Client: A lysine on one strand of my target sits between acidic side chains of my antibody Fv. The target is a LytTR family transcriptional regulator from Chitinophagaceae.

Target: MYKKAFFFRQDRQLKKINLEEIIYLEAKKNYTKLYTANGSYIARISLVEAMKLLPEGKFLRVHRSYAVAADHIDVVKRDGILLASLPVEVPVSRIYYGSFTKQFTILDSADIDTGKKRTINARERRR

Starting Fv: VH: DVQLKQSGPGLVQPSQSLSITCTVSGFSRTDFMVHWVRQSPGKGLEWLGVILNIRNTLYNAAFISRLTISKDNSKSQVFFKMNSLQANDTGIYYCGRGALYDLIDYWGQGTSVTVSS VL: DIQMTQTTSSLSASLGDRVTISCRASQDILGDLNWYQQKPDGTVKLLIYYASNLHSGVPSRFSGSGSGTDYSLTISNLEQEDIATYFCQQYLLEPLTFGGGTKLEIK

Backbone model:
Amino acid sequence: MYKKAFFFRQDRQLKKINLEEIIYLEAKKNYTKLYTANGSYIARISLVEAMKLLPEGKFLRVHRSYAVAADHIDVVKRDGILLASLPVEVPVSRIYYGSFTKQFTILDSADIDTGKKRTINARERRR
Amino acid sequence: DVQLKQSGPGLVQPSQSLSITCTVSGFSRTDFMVHWVRQSPGKGLEWLGVILNIRNTLYNAAFISRLTISKDNSKSQVFFKMNSLQANDTGIYYCGRGALYDLIDYWGQGTSVTVSS
Amino acid sequence: DIQMTQTTSSLSASLGDRVTISCRASQDILGDLNWYQQKPDGTVKLLIYYASNLHSGVPSRFSGSGSGTDYSLTISNLEQEDIATYFCQQYLLEPLTFGGGTKLEIK
Repeated sequence: MYKKAFFFRQDRQLKKINLEEIIYLEAKKNYTKLYTANGSYIARISLVEAMKLLPEGKFLRVHRSYAVAADHIDVVKRDGILLASLPVEVPVSRIYYGSFTKQFTILDSADIDTGKKRTINARERRR
Repeated sequence: DVQLKQSGPGLVQPSQSLSITCTVSGFSRTDFMVHWVRQSPGKGLEWLGVILNIRNTLYNAAFISRLTISKDNSKSQVFFKMNSLQANDTGIYYCGRGALYDLIDYWGQGTSVTVSS
Repeated sequence: DIQMTQTTSSLSASLGDRVTISCRASQDILGDLNWYQQKPDGTVKLLIYYASNLHSGVPSRFSGSGSGTDYSLTISNLEQEDIATYFCQQYLLEPLTFGGGTKLEIK
């Protein structure tokens, strides 16, 4: 069965949130704060553990404290991500940059090789 | 310097609407969030809502039925409209800029609103 | 909704004193707490964000501390310009909510 929603415990109830609503995630010790265009939610799960439950490729760990929904990315910079859905720049740490950008397909003739795709890098210009 | 300048009437008749314009200046970015907060003698500071971008606004549930917040990014303006004002809506209404929708780092000067009985 | 309580509504102190203002949340807010200063003329400024981080341009005599449900703002070496009302505010969950304020006066 294909998962399209999370459920998390809040006030002894299960609260449903659709995965496509989630724009980015913030680590809060043993909790994860979920940011959506319709408000914030707090789940009793660490960011590390939450990432294990999320569908592979839909959410990217970009910082020790942040993950972003790939579908909501507008611009990837070396130190930040501009989101399409919110006027927010999510911090990117150097350790994570190379790892998550390898998942991007980059439309650049220099990045094409025989049968492989490369991650999208945040670049402005070439000399 | 970053400034939020508020305009709008200070005296409102019961059942009338309140309109305030918040103009943000002093920085080059046009993509910003604006919160609205009021201060009243009976309830202190109350968060009314935040406009995140032109399409997305979060409202305090207590005000959602009579509150509309909108923005014009090309003019760096945010518009606040609240309908059906009553005497207990008397207070000071502030706009505030946020870098994230949970942090208000610069506040407007406030608009003092009196709803006469 | 998360309730924020400042049990002390008014506080008097002498110039040079160390003053501590308390704030309690109705639930753990995980450090998502701001402090604001409202001057008598109505001007509001951010002092402290995320419980303990000093906002740009705020004098170092201001400091914030706390975790869980209990937070405090400390003003060391009180100055005349510190006459104001101080508000805490949580930002863990919407609606954003404020404490009732603590009015600080100089003896």

Consultant: That is Lys33, which forms salt bridges with H:Asp102 and L:Asp32. H: and L: mark the heavy and light chains, unprefixed residues are the target's, and numbering is sequential along each chain. Every structure and change in binding here is predicted, not measured. Each candidate faces the incumbent, the best design so far.

Client: H:Gly98 in CDR-H3 has no steady target contact. If H:Gly98→Ala were made, would binding suffer?

Consultant: Yes, predicted binding suffers badly, and no reliable pose emerges. Contacts don't explain it; perhaps the loop needs glycine's flexibility.

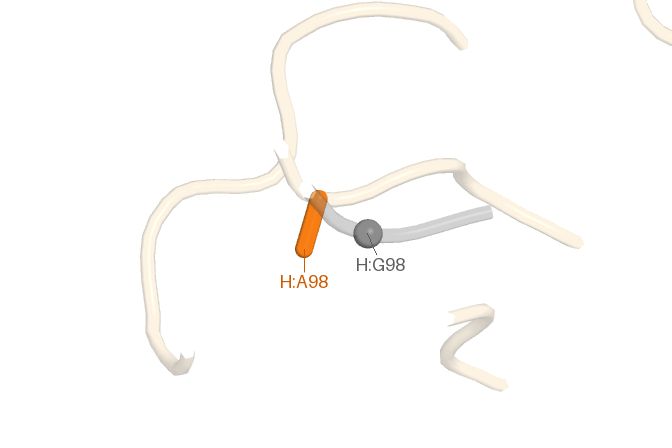
H:Gly98→Ala, with no target residue near enough to draw; close-ups show old side chains gray, new ones orange and target residues blue. Each close-up shows one of several predicted models, with close polar atoms joined by dashes; the text follows the consensus of the predictions, so the two can differ.

Client: H:Leu58 in CDR-H2 rests on Asn38 and Gly39, H:Leu100 in CDR-H3 grazes Tyr24 and Val88, and L:Glu94 in CDR-L3 touches Gly39 and hydrogen-bonds to Ser40. Should H:Leu58→His with H:Leu100→Trp and L:Glu94→Tyr be avoided?

Consultant: Yes, predicted binding drops steeply, leaving the pose uncertain. The rings may crowd the site, but none can be singled out.

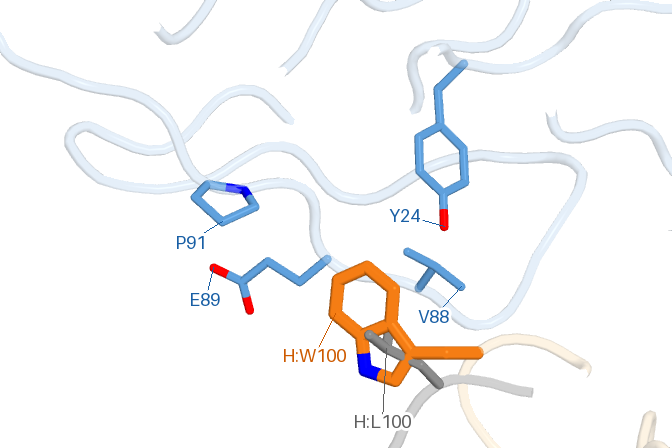
H:Leu100→Trp beside Tyr24, Val88, Glu89 and Pro91.

Client: H:Phe32 in CDR-H1 brushes Pro87, and H:Leu52 in CDR-H2 lies against Leu86. Is H:Phe32→Tyr with H:Leu52→Phe and H:Leu58→Lys an upgrade or a downgrade?

Consultant: A large predicted downgrade, with no dependable pose. Added bulk or charge may disturb the leucines' fit against the target's loops.

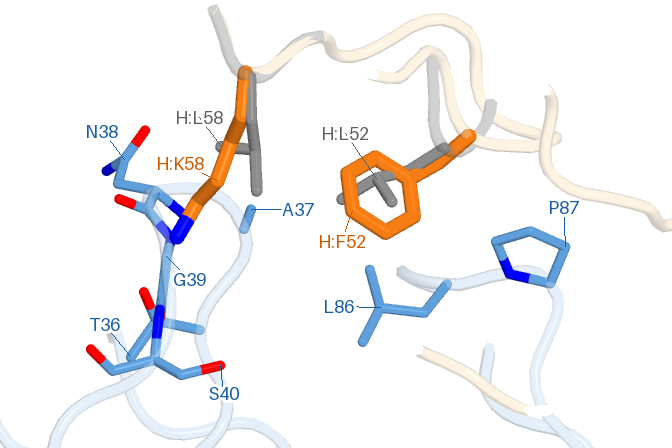
H:Leu52→Phe and H:Leu58→Lys, laid onto the incumbent's pose near Asn38, Gly39 and Leu86.

Client: L:Asp32 in CDR-L1 pairs with Lys28 and Lys33. Does L:Asp32→Leu, plus H:Leu52→Met at the Leu86 contact, sacrifice binding strength?

Consultant: Yes, much predicted strength goes, and the Fv finds no convincing position. Leucine cannot balance the lysines' charge, a plausible cause, though methionine may contribute.

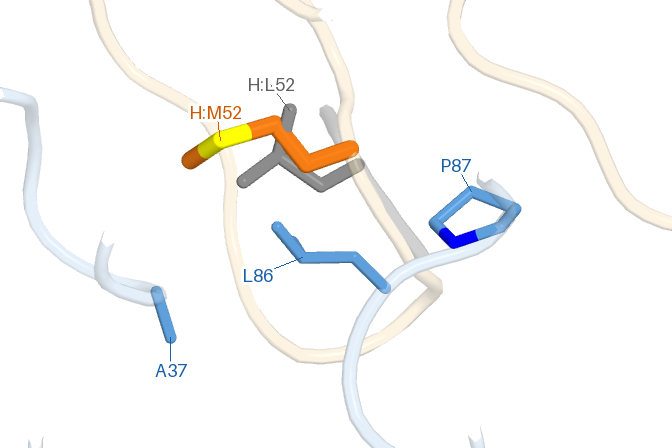
H:Leu52→Met near Ala37, Leu86 and Pro87.

Client: Would H:Leu58→Thr alone, at the contact with Asn38 and Gly39, help or hurt?

Consultant: It is predicted to hurt greatly, and no trustworthy pose remains. Threonine, shorter and more polar, probably cannot cover that turn as leucine does.

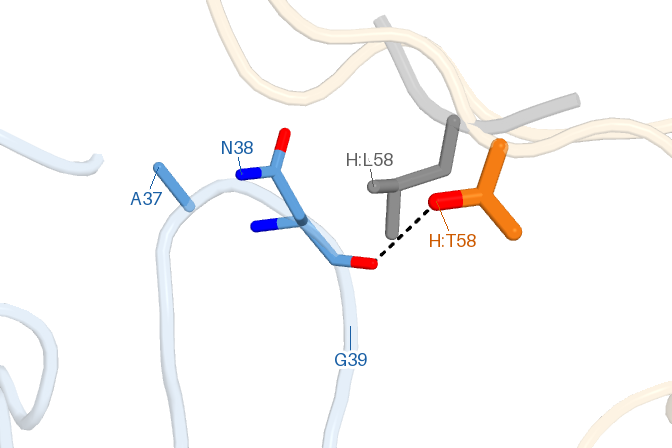
H:Leu58→Thr beside Ala37, Asn38 and Gly39.

Client: If that same leucine underwent H:Leu58→Gly, would binding suffer?

Consultant: Yes, severely in the prediction, again without a settled pose. Together with threonine, this suggests that leucine's nonpolar reach helps seat the Fv.

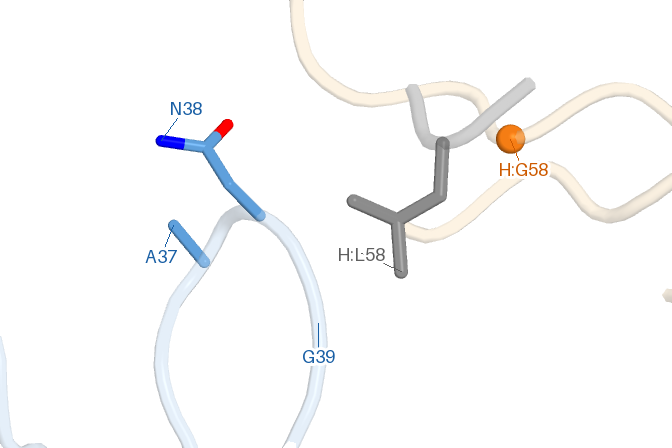
H:Leu58→Gly beside Ala37, Asn38 and Gly39.

Client: L:Tyr91 in CDR-L3 hydrogen-bonds to Lys33 through its backbone. Should L:Tyr91→Ile be avoided?

Consultant: No, it boosts predicted binding and becomes the incumbent. The backbone bond persists, so contacts don't explain the gain; isoleucine may support the loop better.

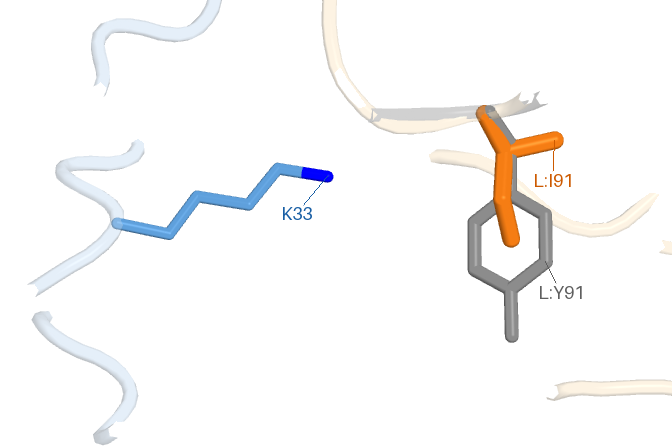
L:Tyr91→Ile near Lys33.

Client: L:Glu94 lies against Gly39 and Ser40, hydrogen-bonding to the serine's side chain and backbone. Is L:Glu94→Thr an upgrade or a downgrade?

Consultant: A predicted downgrade. Threonine only skims those residues, probably too short to make glutamate's bonds. The backbone of L:Leu92 also trades Lys33 for Ser40.

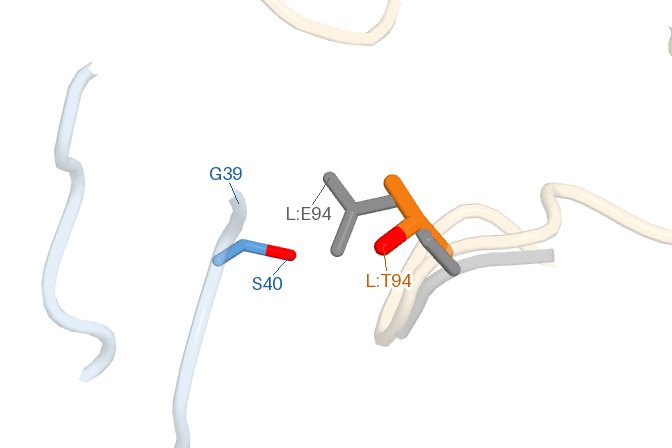
L:Glu94→Thr beside Gly39 and Ser40.

Client: H:Tyr101 in CDR-H3 presses on Tyr35 and Leu86 and bonds to the Thr36 and Gly39 backbones. Does H:Tyr101→Arg, with L:Asp32→Asn at the Lys28 and Lys33 salt bridges, sacrifice strength?

Consultant: Yes, the predicted loss is large. Arginine keeps Tyr35 and Thr36 but loses Leu86 and Gly39. Asparagine touches and hydrogen-bonds to Lys28 but forms no salt bridge. Both substitutions make the binder more positive, which probably suits these lysines poorly.

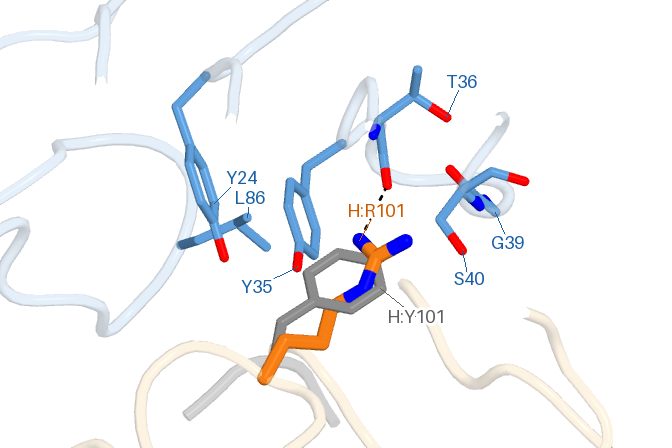
H:Tyr101→Arg among Tyr35, Thr36, Gly39 and Leu86.

Client: H:Ser28 in CDR-H1 has no steady contact, L:Tyr50 in CDR-L2 grazes Lys28, and L:Ile91 bonds to Lys33 by its backbone. Would H:Ser28→Thr, L:Tyr50→Asn and L:Ile91→Val help or hurt?

Consultant: They hurt predicted binding. Their own contacts are unchanged, while L:Asp32 settles against Lys28 and H:Tyr101 loses its Gly39 bond. The smaller light-chain residues may support the loops less well, but the cause is unclear.

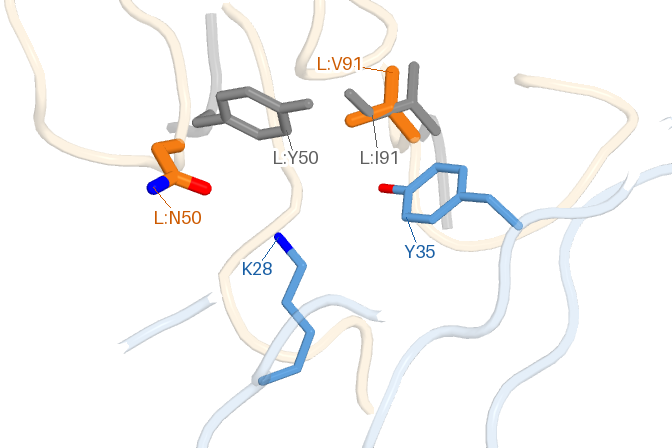
L:Ile91→Val and L:Tyr50→Asn with Lys28 and Tyr35.

Client: H:Arg29 in CDR-H1 leans on Pro87, and H:Asn53 in CDR-H2 bonds to the Ser85 backbone. If H:Arg29→Leu and H:Asn53→Ser were made, with H:Tyr101→Lys at the contact with Tyr35 and Leu86, would binding suffer?

Consultant: Yes, predicted binding falls. Leucine hardly reaches Pro87, serine loses Ser85, and lysine only brushes Glu26, Tyr35 and Tyr66. A new bond from H:Asn56 to the Ala37 backbone apparently cannot offset these losses.

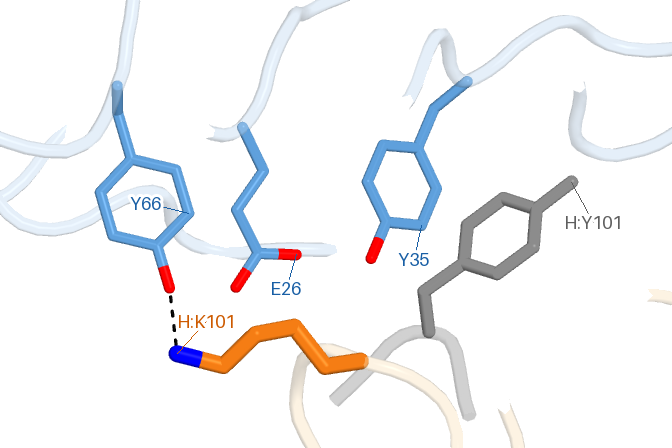
H:Tyr101→Lys near Glu26, Tyr35 and Tyr66, with the old binder laid onto the new pose.

Client: Neither H:Ile54 in CDR-H2 nor H:Ala99 in CDR-H3 steadily touches the target. Should H:Ile54→Glu with H:Ala99→Tyr be avoided?

Consultant: No, predicted binding improves, and both enter the incumbent. Neither gains a steady contact, but H:Met33 shifts from Val88 to Leu86, and L:Glu94 rests less on Ser40. The benefit may be indirect, through loop shape or overall charge.

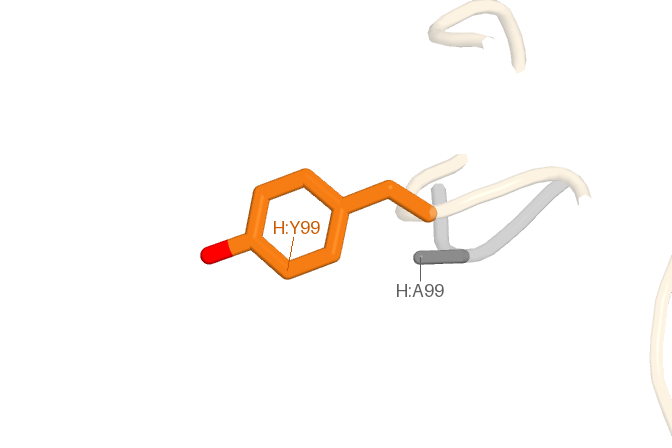
H:Ala99→Tyr, with no target residue near enough to draw.

Client: H:Met33 in CDR-H1 touches Leu86 and Pro87, H:Asp102 in CDR-H3 pairs with Lys33, and L:Gly31 in CDR-L1 has no steady partner. Is H:Met33→Ile with H:Asp102→Asn and L:Gly31→Asp an upgrade or a downgrade?

Consultant: A predicted upgrade, and all are carried forward. Isoleucine keeps only Pro87 and asparagine merely grazes Lys33 and Ser40, but the new aspartate forms a salt bridge with Lys29. H:Leu100 also gains Pro91 and a backbone bond to Tyr24. These gains plausibly outweigh the losses, though no substitution earns sole credit.

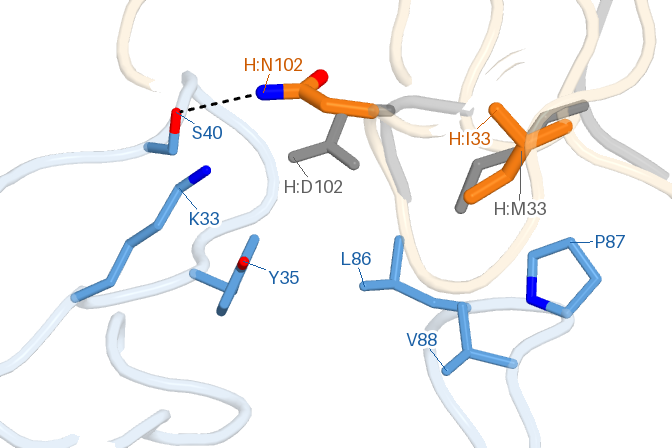
H:Met33→Ile and H:Asp102→Asn near Lys33, Ser40, Leu86 and Pro87.

Client: Those contacts are now H:Leu100's and L:Asp31's, while L:Tyr50 skims Glu26 and Lys28. Do H:Leu100→Gly, L:Asp31→Glu and L:Tyr50→Phe sacrifice strength?

Consultant: No, predicted strength is roughly preserved, and the incumbent stays. Glutamate retains Lys29, phenylalanine has no steady contact, and glycine just brushes Val88. The leucine's contacts therefore seem dispensable, at least in this combination.

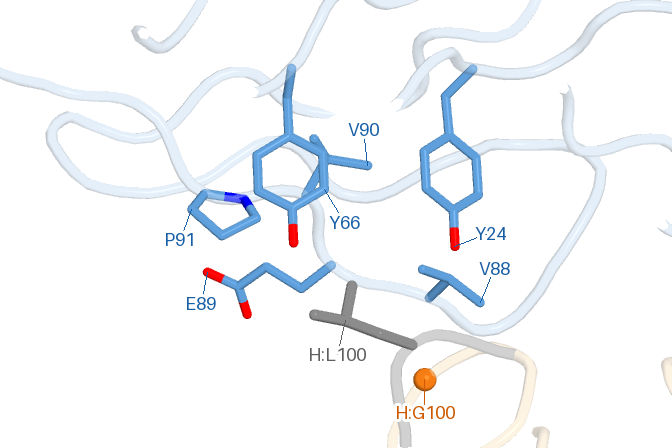
H:Leu100→Gly near Tyr24, Val88 and Pro91.

Client: The backbone of L:Leu92 in CDR-L3 bonds to Lys33 and Ser40, and L:Glu94 also holds Ser40. Would L:Leu92→Ser with L:Glu94→Thr help or hurt?

Consultant: They hurt greatly in the prediction, leaving no credible pose. The threonine was unfavorable alone in an earlier design, and serine may further loosen the loop that presents these bonds.

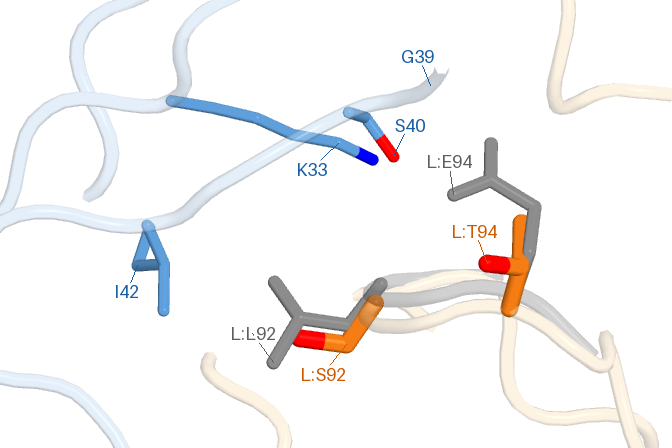
L:Leu92→Ser and L:Glu94→Thr, laid onto the incumbent's pose near Lys33, Gly39, Ser40 and Ile42.

Client: H:Ile104 in CDR-H3 has no steady target contact. If H:Ile104→Met were made, would binding suffer?

Consultant: No, it is expected to hold steady, and the incumbent stays. L:Glu94 nestles against Gly39 and Ser40, but methionine stays clear of the target, probably why the swap matters little.

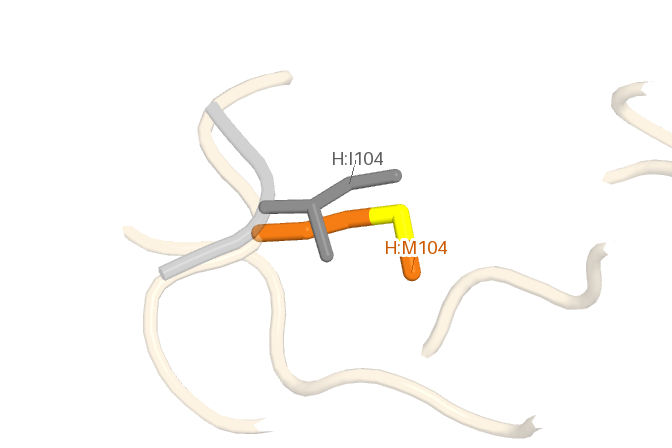
H:Ile104→Met, with no target residue near enough to draw.

Client: H:Leu100 meets Tyr24 and Pro91, L:Leu30 in CDR-L1 lies on Lys28, Tyr31 and Ile42, and L:Asp31 pairs with Lys29. Should H:Leu100→Phe with L:Leu30→Ile and L:Asp31→Tyr be avoided?

Consultant: Not necessarily; the prediction is neutral, so the incumbent stays. Phenylalanine spreads over Tyr24, Tyr66, Val88, Val90 and Pro91, and isoleucine adds Lys29 and a backbone bond to Lys28. Tyrosine rests on Lys29 without a salt bridge, and the backbone bond to Tyr24 goes. Broader packing may simply offset the lost polar contacts.

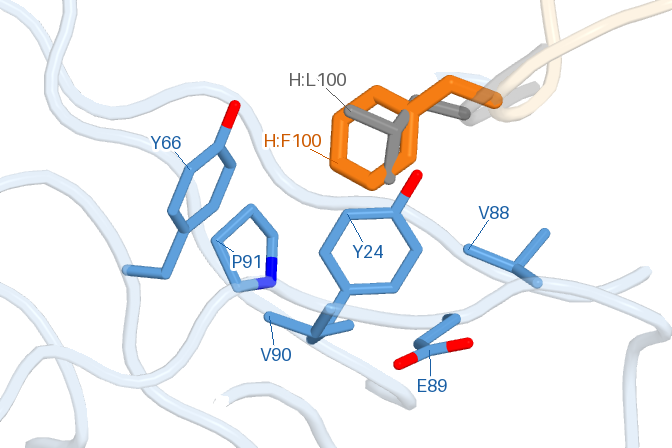
H:Leu100→Phe among Tyr24, Tyr66, Val88, Val90 and Pro91.

Client: Which design comes out best?

Consultant: The one carrying H:Met33→Ile, H:Ile54→Glu, H:Ala99→Tyr, H:Asp102→Asn, L:Gly31→Asp and L:Tyr91→Ile. It is predicted to bind far better than the start, with a confidently modelled interface.

Final Fv: VH: DVQLKQSGPGLVQPSQSLSITCTVSGFSRTDFIVHWVRQSPGKGLEWLGVILNERNTLYNAAFISRLTISKDNSKSQVFFKMNSLQANDTGIYYCGRGYLYNLIDYWGQGTSVTVSS VL: DIQMTQTTSSLSASLGDRVTISCRASQDILDDLNWYQQKPDGTVKLLIYYASNLHSGVPSRFSGSGSGTDYSLTISNLEQEDIATYFCQQILLEPLTFGGGTKLEIK

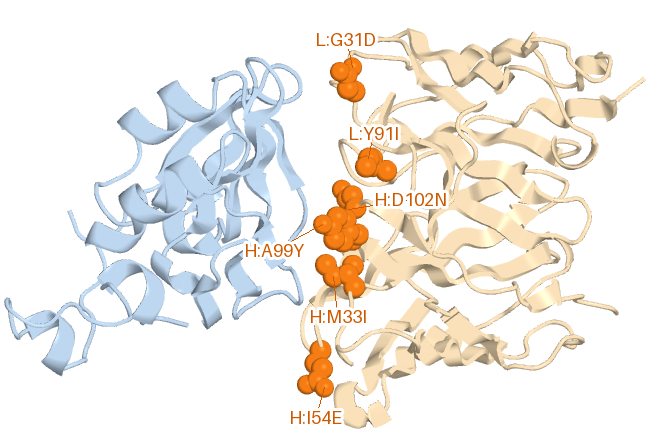
The final complex, target pale blue and binder pale orange, with side chains that differ from the start as orange spheres.

Client: What does this target want from a binder?

Consultant: The predictions favor acids facing its lysines: L:Asp32 for Lys28 and Lys33, and probably aspartate or glutamate at L:31 for Lys29, though tyrosine passes in one combination. They favor L:Ile91 and L:Leu92 presenting backbone to Lys33, and L:Glu94 reaching Ser40. Nonpolar packing comes from H:Leu58 on Asn38 and Gly39, H:Ile33 on Pro87, and L:Leu30 and L:Leu93 around Ile42. H:Tyr101 combines a ring for Tyr35 and Leu86 with a hydroxyl suited to the nearby backbone. H:100 and H:104 look tolerant.

The predictions argue against replacing H:Gly98 with alanine or shortening H:Leu58 or L:Glu94. On evidence from combined substitutions only, they also discourage neutralizing L:Asp32, replacing H:Leu52 or putting a positive charge at H:101.